# Reading a Nanobody Interface on a DUF3572 Domain-Containing Protein

The target was the DUF3572 domain-containing protein from unclassified Bosea.

Target sequence: MTERVVVRVVSAGQVDAAERLAITALGWISADIDRIGGFIDRTGIRADRIRQAAGSRDFLLGVLEHVMSDEEWLLMPFCAVSKASPREVCEARDVLASPYRIKHGSAENLVPKILPRRGFS

Starting nanobody, the first baseline: EVQLVESGGGLVQPGGSLRLSCAASGSISDIDSMAWYRQAPGKGRELVAGILLDIIIKYADSVKGRFTISRDNAKNTLYLQMNSLRPEDTAVYYCAFVGWDPRRGRVSSYWGQGTLVTVSS

Predicted starting complex, target first:
């Protein structure tokens, strides 16, 4: 029985909750045309890339990082409508950014000390 | 400069229909999102319907089943078919686009000047 020690203590439930919060943030950005414009302009991610990338962990990380980039106009208003605290958003971003121990069905992904290369840029 | 021109507003009786159009002109290309907003007197602006990030079609709950958003990408034109109109739909309707602005070298959002829809009871 092999136990992998991860510096960040992250469960599958925490990853799922972080991804759900990021998806909520994407929906909130998508409901306002000015928020969409700011998202695309700041991140460089175009609509055609979004269709291909939607749901990937790297994309969802980028969504939370964008929300956190502007406390007054993004983070605090998002927290107000989503009922998440700024701390919860920060924790979700940290969860998606970090390696973590995982155990799942047909493939056991051993997350190395080096974060896997997965990117949208 | 990019200009959005709304048309199709007017006076209509309850239960009637109108079709709004919004055409983009100028140097905008690669339209990522298109939406209709409305603002009733003394109220804030609200999203009515949007084709957001080229894949998400969203309607305000108050118009679902009555309004249909559509677009003609070849003409950079956005439409809103409004059926079963009610007095509470009375508002100035604005279109908004997000797209690449080659003159500014960035993604920008643009707003039309509005078209008045009056539904008299």
């Amino acid at each position: 029985m092999t136990e992998r020690v991860v510096v960040r203590v992250v469960s599958a439930g925490q990853v799922d909750a972080a991804e759900r919060l990021a998806i909520t943030a994407l929906g909130w950005i998508s409901a306002d045309i000015d928020r969409i414009g700011g998202f695309i302009d700041r991140t460089g991610i175009r609509a055609d890339r979004i269709r291909q990338a939607a749901g990937s962990r790297d994309f969802l990380l980028g969504v939370l990082e964008h929300v956190m980039s502007d406390e007054e106009w993004l983070l605090m208003p998002f927290c107000a409508v989503s009922k998440a605290s700024p701390r919860e958003v920060c924790e979700a971003r940290d969860v998606l950014a970090s390696p973590y121990r995982i155990k799942h069905g047909s493939a056991e992904n051993l997350v190395p000390k080096i974060l896997p290369r997965r990117g949208f840029s | 400069e990019v200009q959005l021109v709304e048309s199709g507003g007017g006076l209509v009786q309850p239960g009637g229909s109108l079709r709004l159009s919004c055409a983009a002109s100028g140097s905008i290309s690669d339209i990522d999102s298109m939406a209709w907003y409305r603002q009733a007197p003394g109220k804030g602006r609200e999203l009515v319907a949007g084709i957001l990030l080229d894949i998400i079609i969203k309607y305000a709950d108050s118009v679902k089943g009555r309004f249909t958003i559509s677009r003609d990408n070849a003409k950079n034109t956005l439409y809103l078919q409004m059926n079963s109109l009610r007095p509470e739909d009375t508002a100035v309707y604005y279109c908004a686009f997000v797209g690449w602005d080659p003159r500014r070298g960035r993604v920008s959002s643009y707003w039309g000047q509005g078209t008045l829809v009056t539904v008299s009871s």

Every structure and every binding outcome below came from computer prediction; none was measured in an experiment.

## K58Q

The first mutant replaced K58 of the binder with glutamine, and computed binding was about unchanged. The starting design stayed the baseline. Residues here are counted sequentially along each chain, not by an antibody numbering scheme.

K58 sits in CDR2, where its side chain lay against the target's A31. The swap removed a positive charge but kept a fairly long, polar side chain. The mutant's placement on the target was too uncertain to say what Q58 touched. A plausible reading is that the charge itself mattered little here, since losing it cost almost nothing in the prediction.

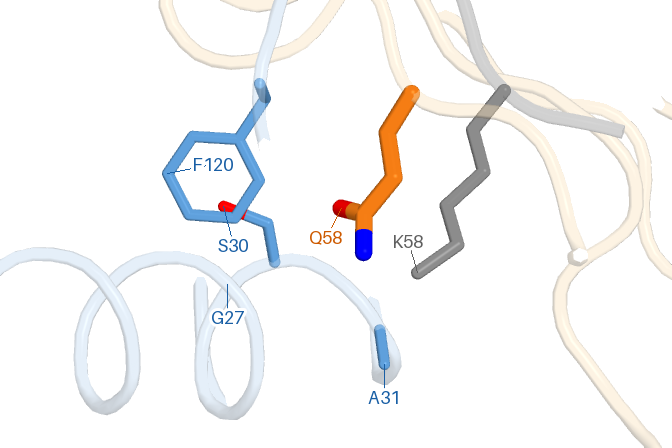
K58Q with target residues G27, S30, A31 and F120; the old side chain is gray, the new one orange and the target's residues blue. Here and below, any dashes link polar atoms that lie close in one sampled model; some don't hold up in repeat predictions, and the text doesn't count them.

## S33N

The S33N mutant brought a predicted loss against the starting design, which remained the baseline.

S33 belongs to CDR1. In the baseline its small side chain rested against I36, an oily residue on one of the target's helices. Asparagine is somewhat larger and carries a polar amide. That group probably gained little from a greasy neighbor, although the mutant's own contacts could not be read with confidence.

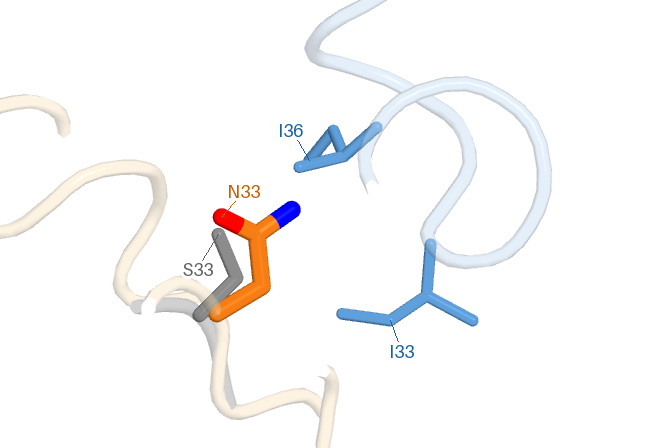
S33N laid onto the earlier design's pose, with target residues I33 and I36.

## D32Q

With D32Q, computed binding went down, so the starting design was kept as the baseline.

D32, also in CDR1, did two things in the baseline: it touched the target's I40 and A47, and its negative charge formed a salt bridge with R46. Glutamine is polar but uncharged, so it could not keep that salt bridge. Losing the charge pairing may have contributed to the drop in this pose. The model gave no dependable picture of what Q32 did instead.

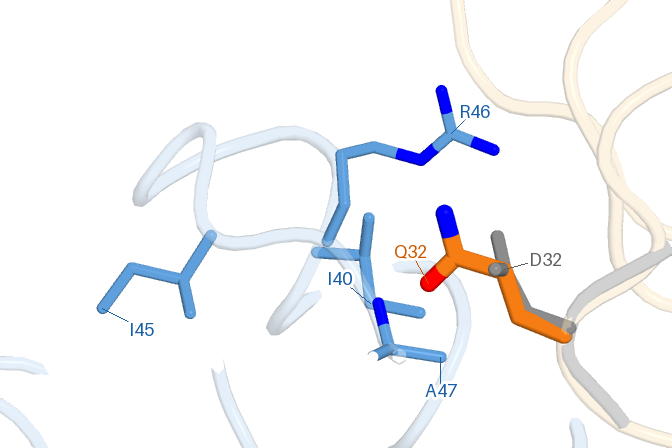
D32Q laid onto the earlier design's pose, with target residues I40, I45, R46 and A47.

## D30W

Placing tryptophan at position 30 was predicted to weaken binding relative to the starting design, still the baseline.

D30 lies in CDR1, and its listed contact came from its backbone, which hydrogen-bonded to the target's R46. A swap changes the side chain and leaves the backbone atoms in place, so this bond was not directly deleted. Tryptophan is far bulkier than aspartate and may have fitted poorly. The mutant's pose was unreliable, however, and the contacts do not settle the cause.

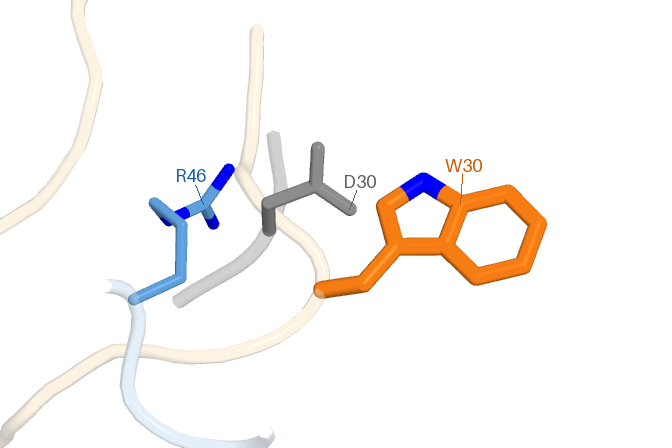
D30W laid onto the earlier design's pose, with target residue R46.

## L53E

For L53E the model gave a predicted loss, and the starting design carried on as the baseline.

L53 is a CDR2 residue. Its oily side chain sat among the target's I36, I40 and I50, a thoroughly hydrophobic setting. Glutamate has a negative charge that prefers water to such surroundings. Burying that charge among isoleucines is a likely penalty, though where E53 would actually settle remained unclear.

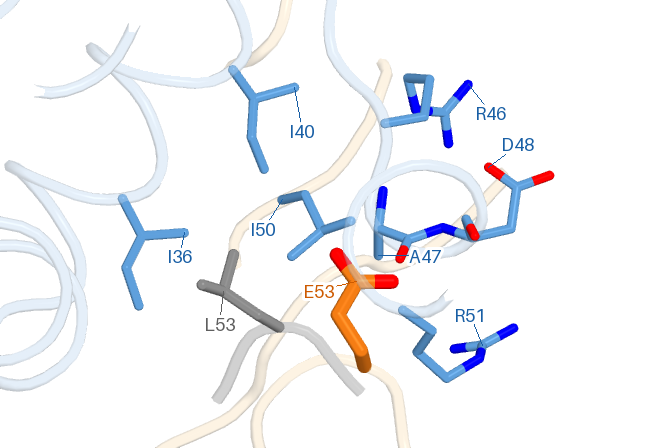
L53E laid onto the earlier design's pose, with target residues I36, I40, R46, A47, D48, I50 and R51.

## S33R

Computed binding fell when S33 became arginine, and the starting design held its place as the baseline.

The neighbor in question was again the target's I36, touched by the small serine. Arginine is long and positively charged, and an isoleucine offers that charge no partner. As with asparagine, added polar bulk did not help at this position. The model could not place the mutant firmly, so any new contacts of R33 are unknown.

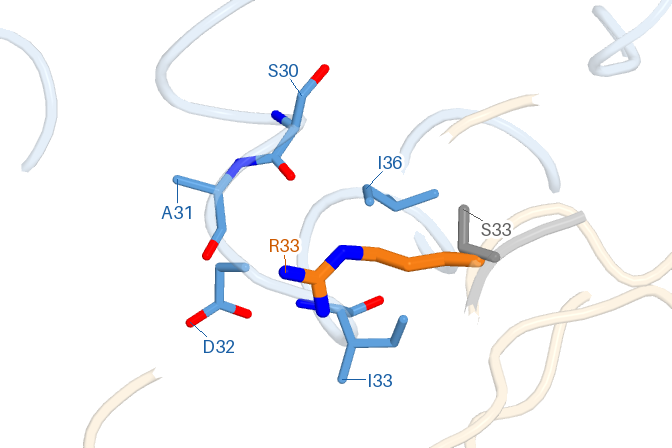
S33R laid onto the earlier design's pose, with target residues S30, A31, D32, I33 and I36.

## S33G

The S33G mutant was likewise predicted to bind less well than the starting design, which stayed the baseline.

Here the change ran the other way: glycine has no side chain beyond a hydrogen, so whatever S33 offered to the target's I36 was removed. The loss suggests that even a small side chain was worth having at this CDR1 position. Glycine also makes a loop more flexible, which may have added to the cost. The resulting pose was not trustworthy enough to separate the two.

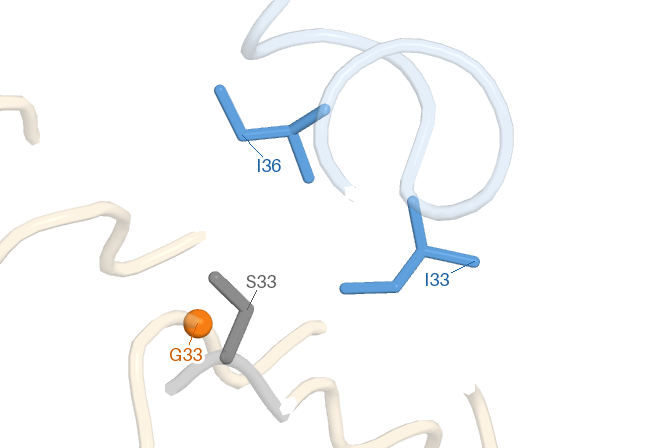
S33G with target residues I33 and I36.

## D32R

D32R gave another predicted loss, leaving the starting design as the baseline.

This swap reversed the charge at position 32. Where the binder's D32 had paired with the target's R46, arginine would put two positive charges in the same neighborhood. Loss of the salt bridge, perhaps with some repulsion, is a reasonable explanation in this pose and agrees with the D32Q result. How the mutant really sat on the target was left open by the model.

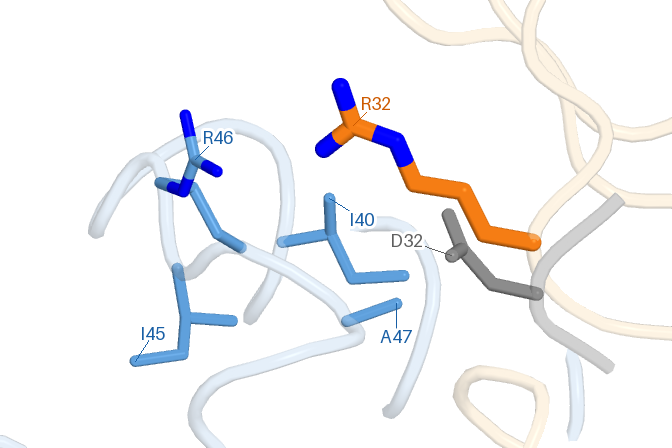
D32R with target residues I40, I45, R46 and A47.

## L53Y

L53Y brought a predicted gain over the starting design, and the mutant became the new baseline.

The old L53 had touched the target's I36, I40 and I50. Y53 kept all three, reached S30 and A47 as well, and formed a hydrogen bond with S30. In exchange, two CDR1 contacts with R46 disappeared: the backbone hydrogen bond of D30 and the salt bridge of D32. Tyrosine combines a broad aromatic ring with one polar group, which probably suited this mostly oily site with polar spots at its edge.

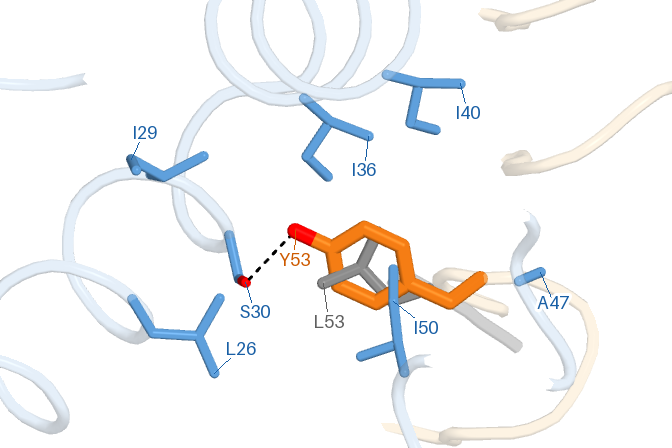
L53Y with target residues L26, I29, S30, I36, I40, A47 and I50.

## S33Y

Made on the Y53 baseline, S33Y was predicted to strengthen binding and was carried forward.

S33 had only grazed the target's I33 and I36. Y33 lay firmly against both and against S30, and its side chain hydrogen-bonded to the backbone of S30. The whole pose shifted too. The binder's Y37 exchanged its hydrogen bonds to the backbones of A31 and I33 for one to the backbone of S30, L52 moved from S30 to I40, and Y53 gained a hydrogen bond to the backbone of I45. Asparagine, arginine and glycine had all failed at position 33 in the original design; an aromatic surface is the likely difference.

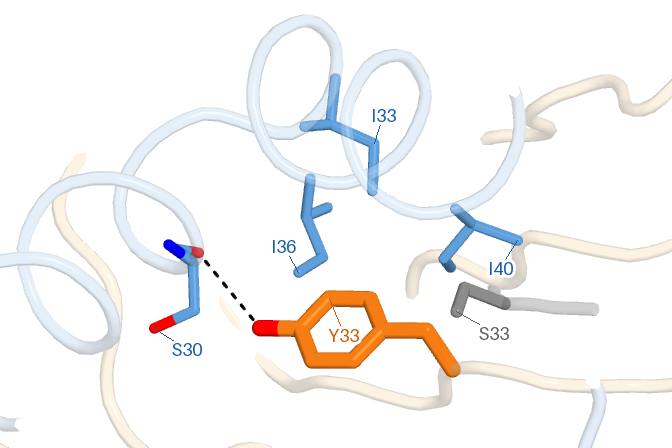
S33Y with target residues S30, I33, I36 and I40.

## K58L

K58L, added to the baseline with Y33 and Y53, sent computed binding up and became the next baseline.

In that baseline, K58 made only loose contact with the target's G27 and S30. L58 settled against L26 instead, and the pose shifted again. One oily side chain meeting another is a sensible source of the gain. The earlier K58Q mutant, which removed the charge without adding a hydrophobic side chain, had made no real difference, and that fits this reading.

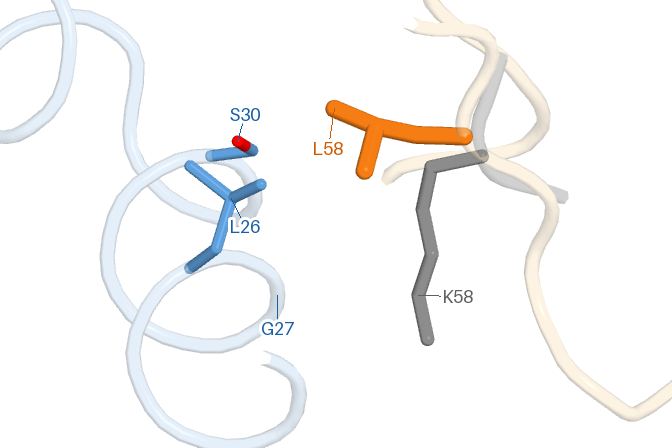
K58L with target residues L26, G27 and S30.

## Y53L

Returning position 53 to leucine was predicted to weaken binding, so the baseline kept Y53.

By this stage Y53 touched the target's F39, I40, I45, R46, A47, I50 and F59, and its side chain hydrogen-bonded to the backbone of I45. L53 retained I45, R46, A47 and I50 but lost the others, along with the hydrogen bond. Leucine is oily yet smaller, and it has no polar group. Reach and hydrogen bonding together probably explain tyrosine's advantage here.

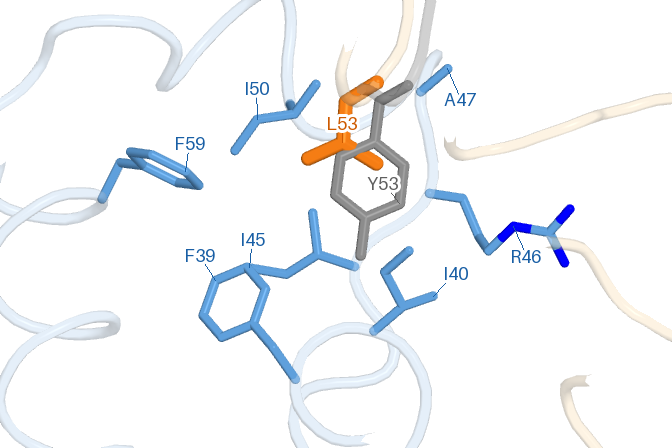
Y53L with target residues F39, I40, I45, R46, A47, I50 and F59.

## D32K

The D32K mutant showed a predicted gain and replaced the baseline.

This is the puzzling case. D32 had touched the target's I40 and paired with R46; K32 kept I40 but gave up the salt bridge. The pose moved, and Y53 lost its hydrogen bond to the backbone of I45. The listed contacts therefore do not explain the improvement. Glutamine and arginine had failed here in the original design, so the salt bridge argument made there cannot be extended to this later pose.

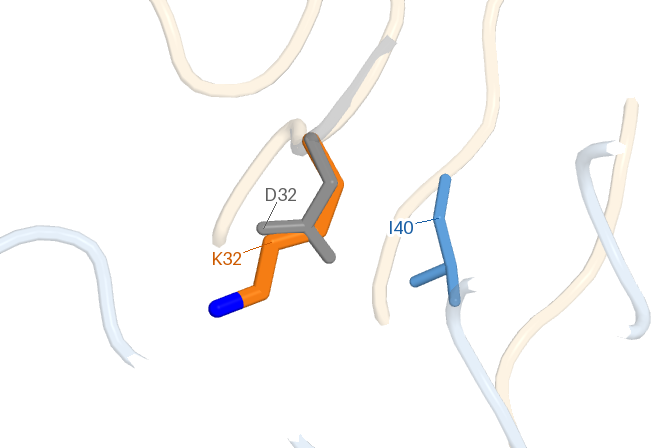
D32K, with the old binder laid onto the new pose and target residue I40 drawn.

## Y53G

Y53G caused a predicted loss against the K32 baseline, which was retained.

Y53 had lain against the target's I45, I50 and F59. Glycine kept only faint contact with I45 and A47. The pose shifted, and the side chain of K32 gained a hydrogen bond to the backbone of I45, but this evidently did not make up the difference. Removing the aromatic side chain left little to fill the site, the simplest explanation.

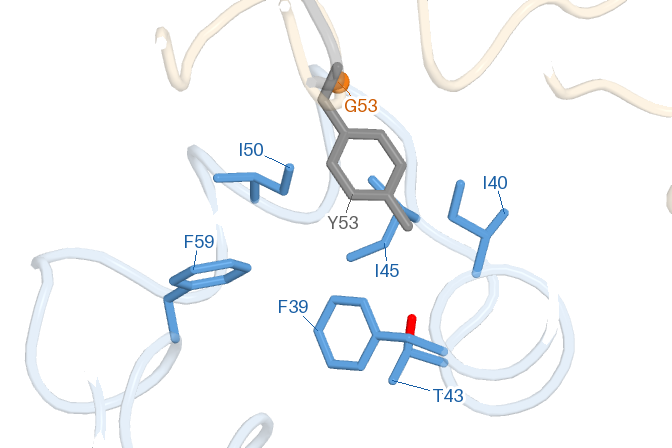
Y53G with target residues F39, I40, T43, I45, I50 and F59.

## P102D

Exchanging P102 for aspartate left computed binding about level, and the baseline did not change.

P102 is in CDR3, but neither the proline nor the aspartate made a lasting contact with the target. A swap so far from the partner would be expected to matter little unless it disturbed the loop, and no such effect was evident.

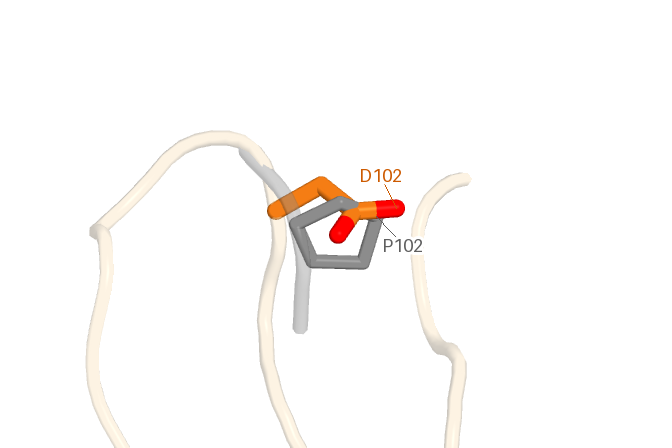
P102D, with no target residue close enough to be drawn.

## The final design

The best design was the K32 baseline, which combined L53Y, S33Y, K58L and D32K. Its predicted improvement over the starting nanobody was large, and its modelled interface was confident.

Final sequence: EVQLVESGGGLVQPGGSLRLSCAASGSISDIKYMAWYRQAPGKGRELVAGILYDIIILYADSVKGRFTISRDNAKNTLYLQMNSLRPEDTAVYYCAFVGWDPRRGRVSSYWGQGTLVTVSS

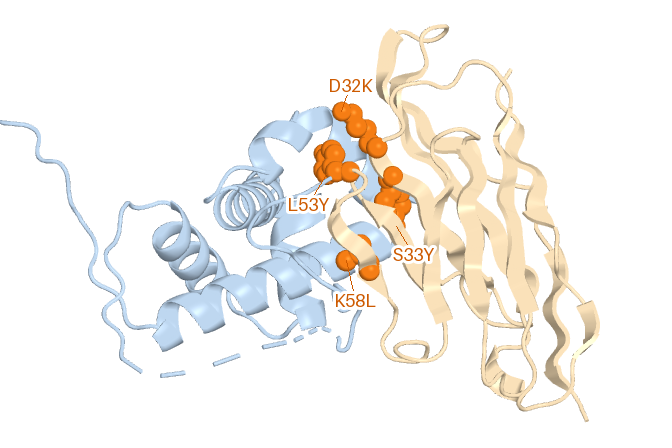
The whole final complex, with the target pale blue, the binder pale orange and the side chains that differ from the start shown as orange spheres.

## What this target wants from a binder

The predictions favor a binder that covers the target's oily helical surface with hydrophobic and aromatic side chains, and adds hydrogen bonds at its polar edges. Position 53 gave the clearest lesson. Tyrosine beat leucine whichever way the swap was made, while glutamate and glycine both lost. This site wants a large aromatic side chain, not a charge or a gap.

Position 33 also favored tyrosine, which met I33 and I36 and bonded to the backbone of S30. Asparagine, arginine and glycine are best avoided there, with the caution that they were tried before Y53 was in place. At position 58, a hydrophobic side chain facing L26 looked better than a polar one.

Position 32 calls for restraint. Lysine was favored in the later pose, but glutamine and arginine were not in the original, so no general rule about charge follows. Tryptophan at position 30 is discouraged without a clear reason, and position 102 offered no leverage in the one swap tried.

Other binder residues filled out the final interface: L52, I55, I56, V98, V107 and W111 all lay against the target, largely on hydrophobic residues. None was mutated, so keeping them oily is a sensible expectation, not a tested result.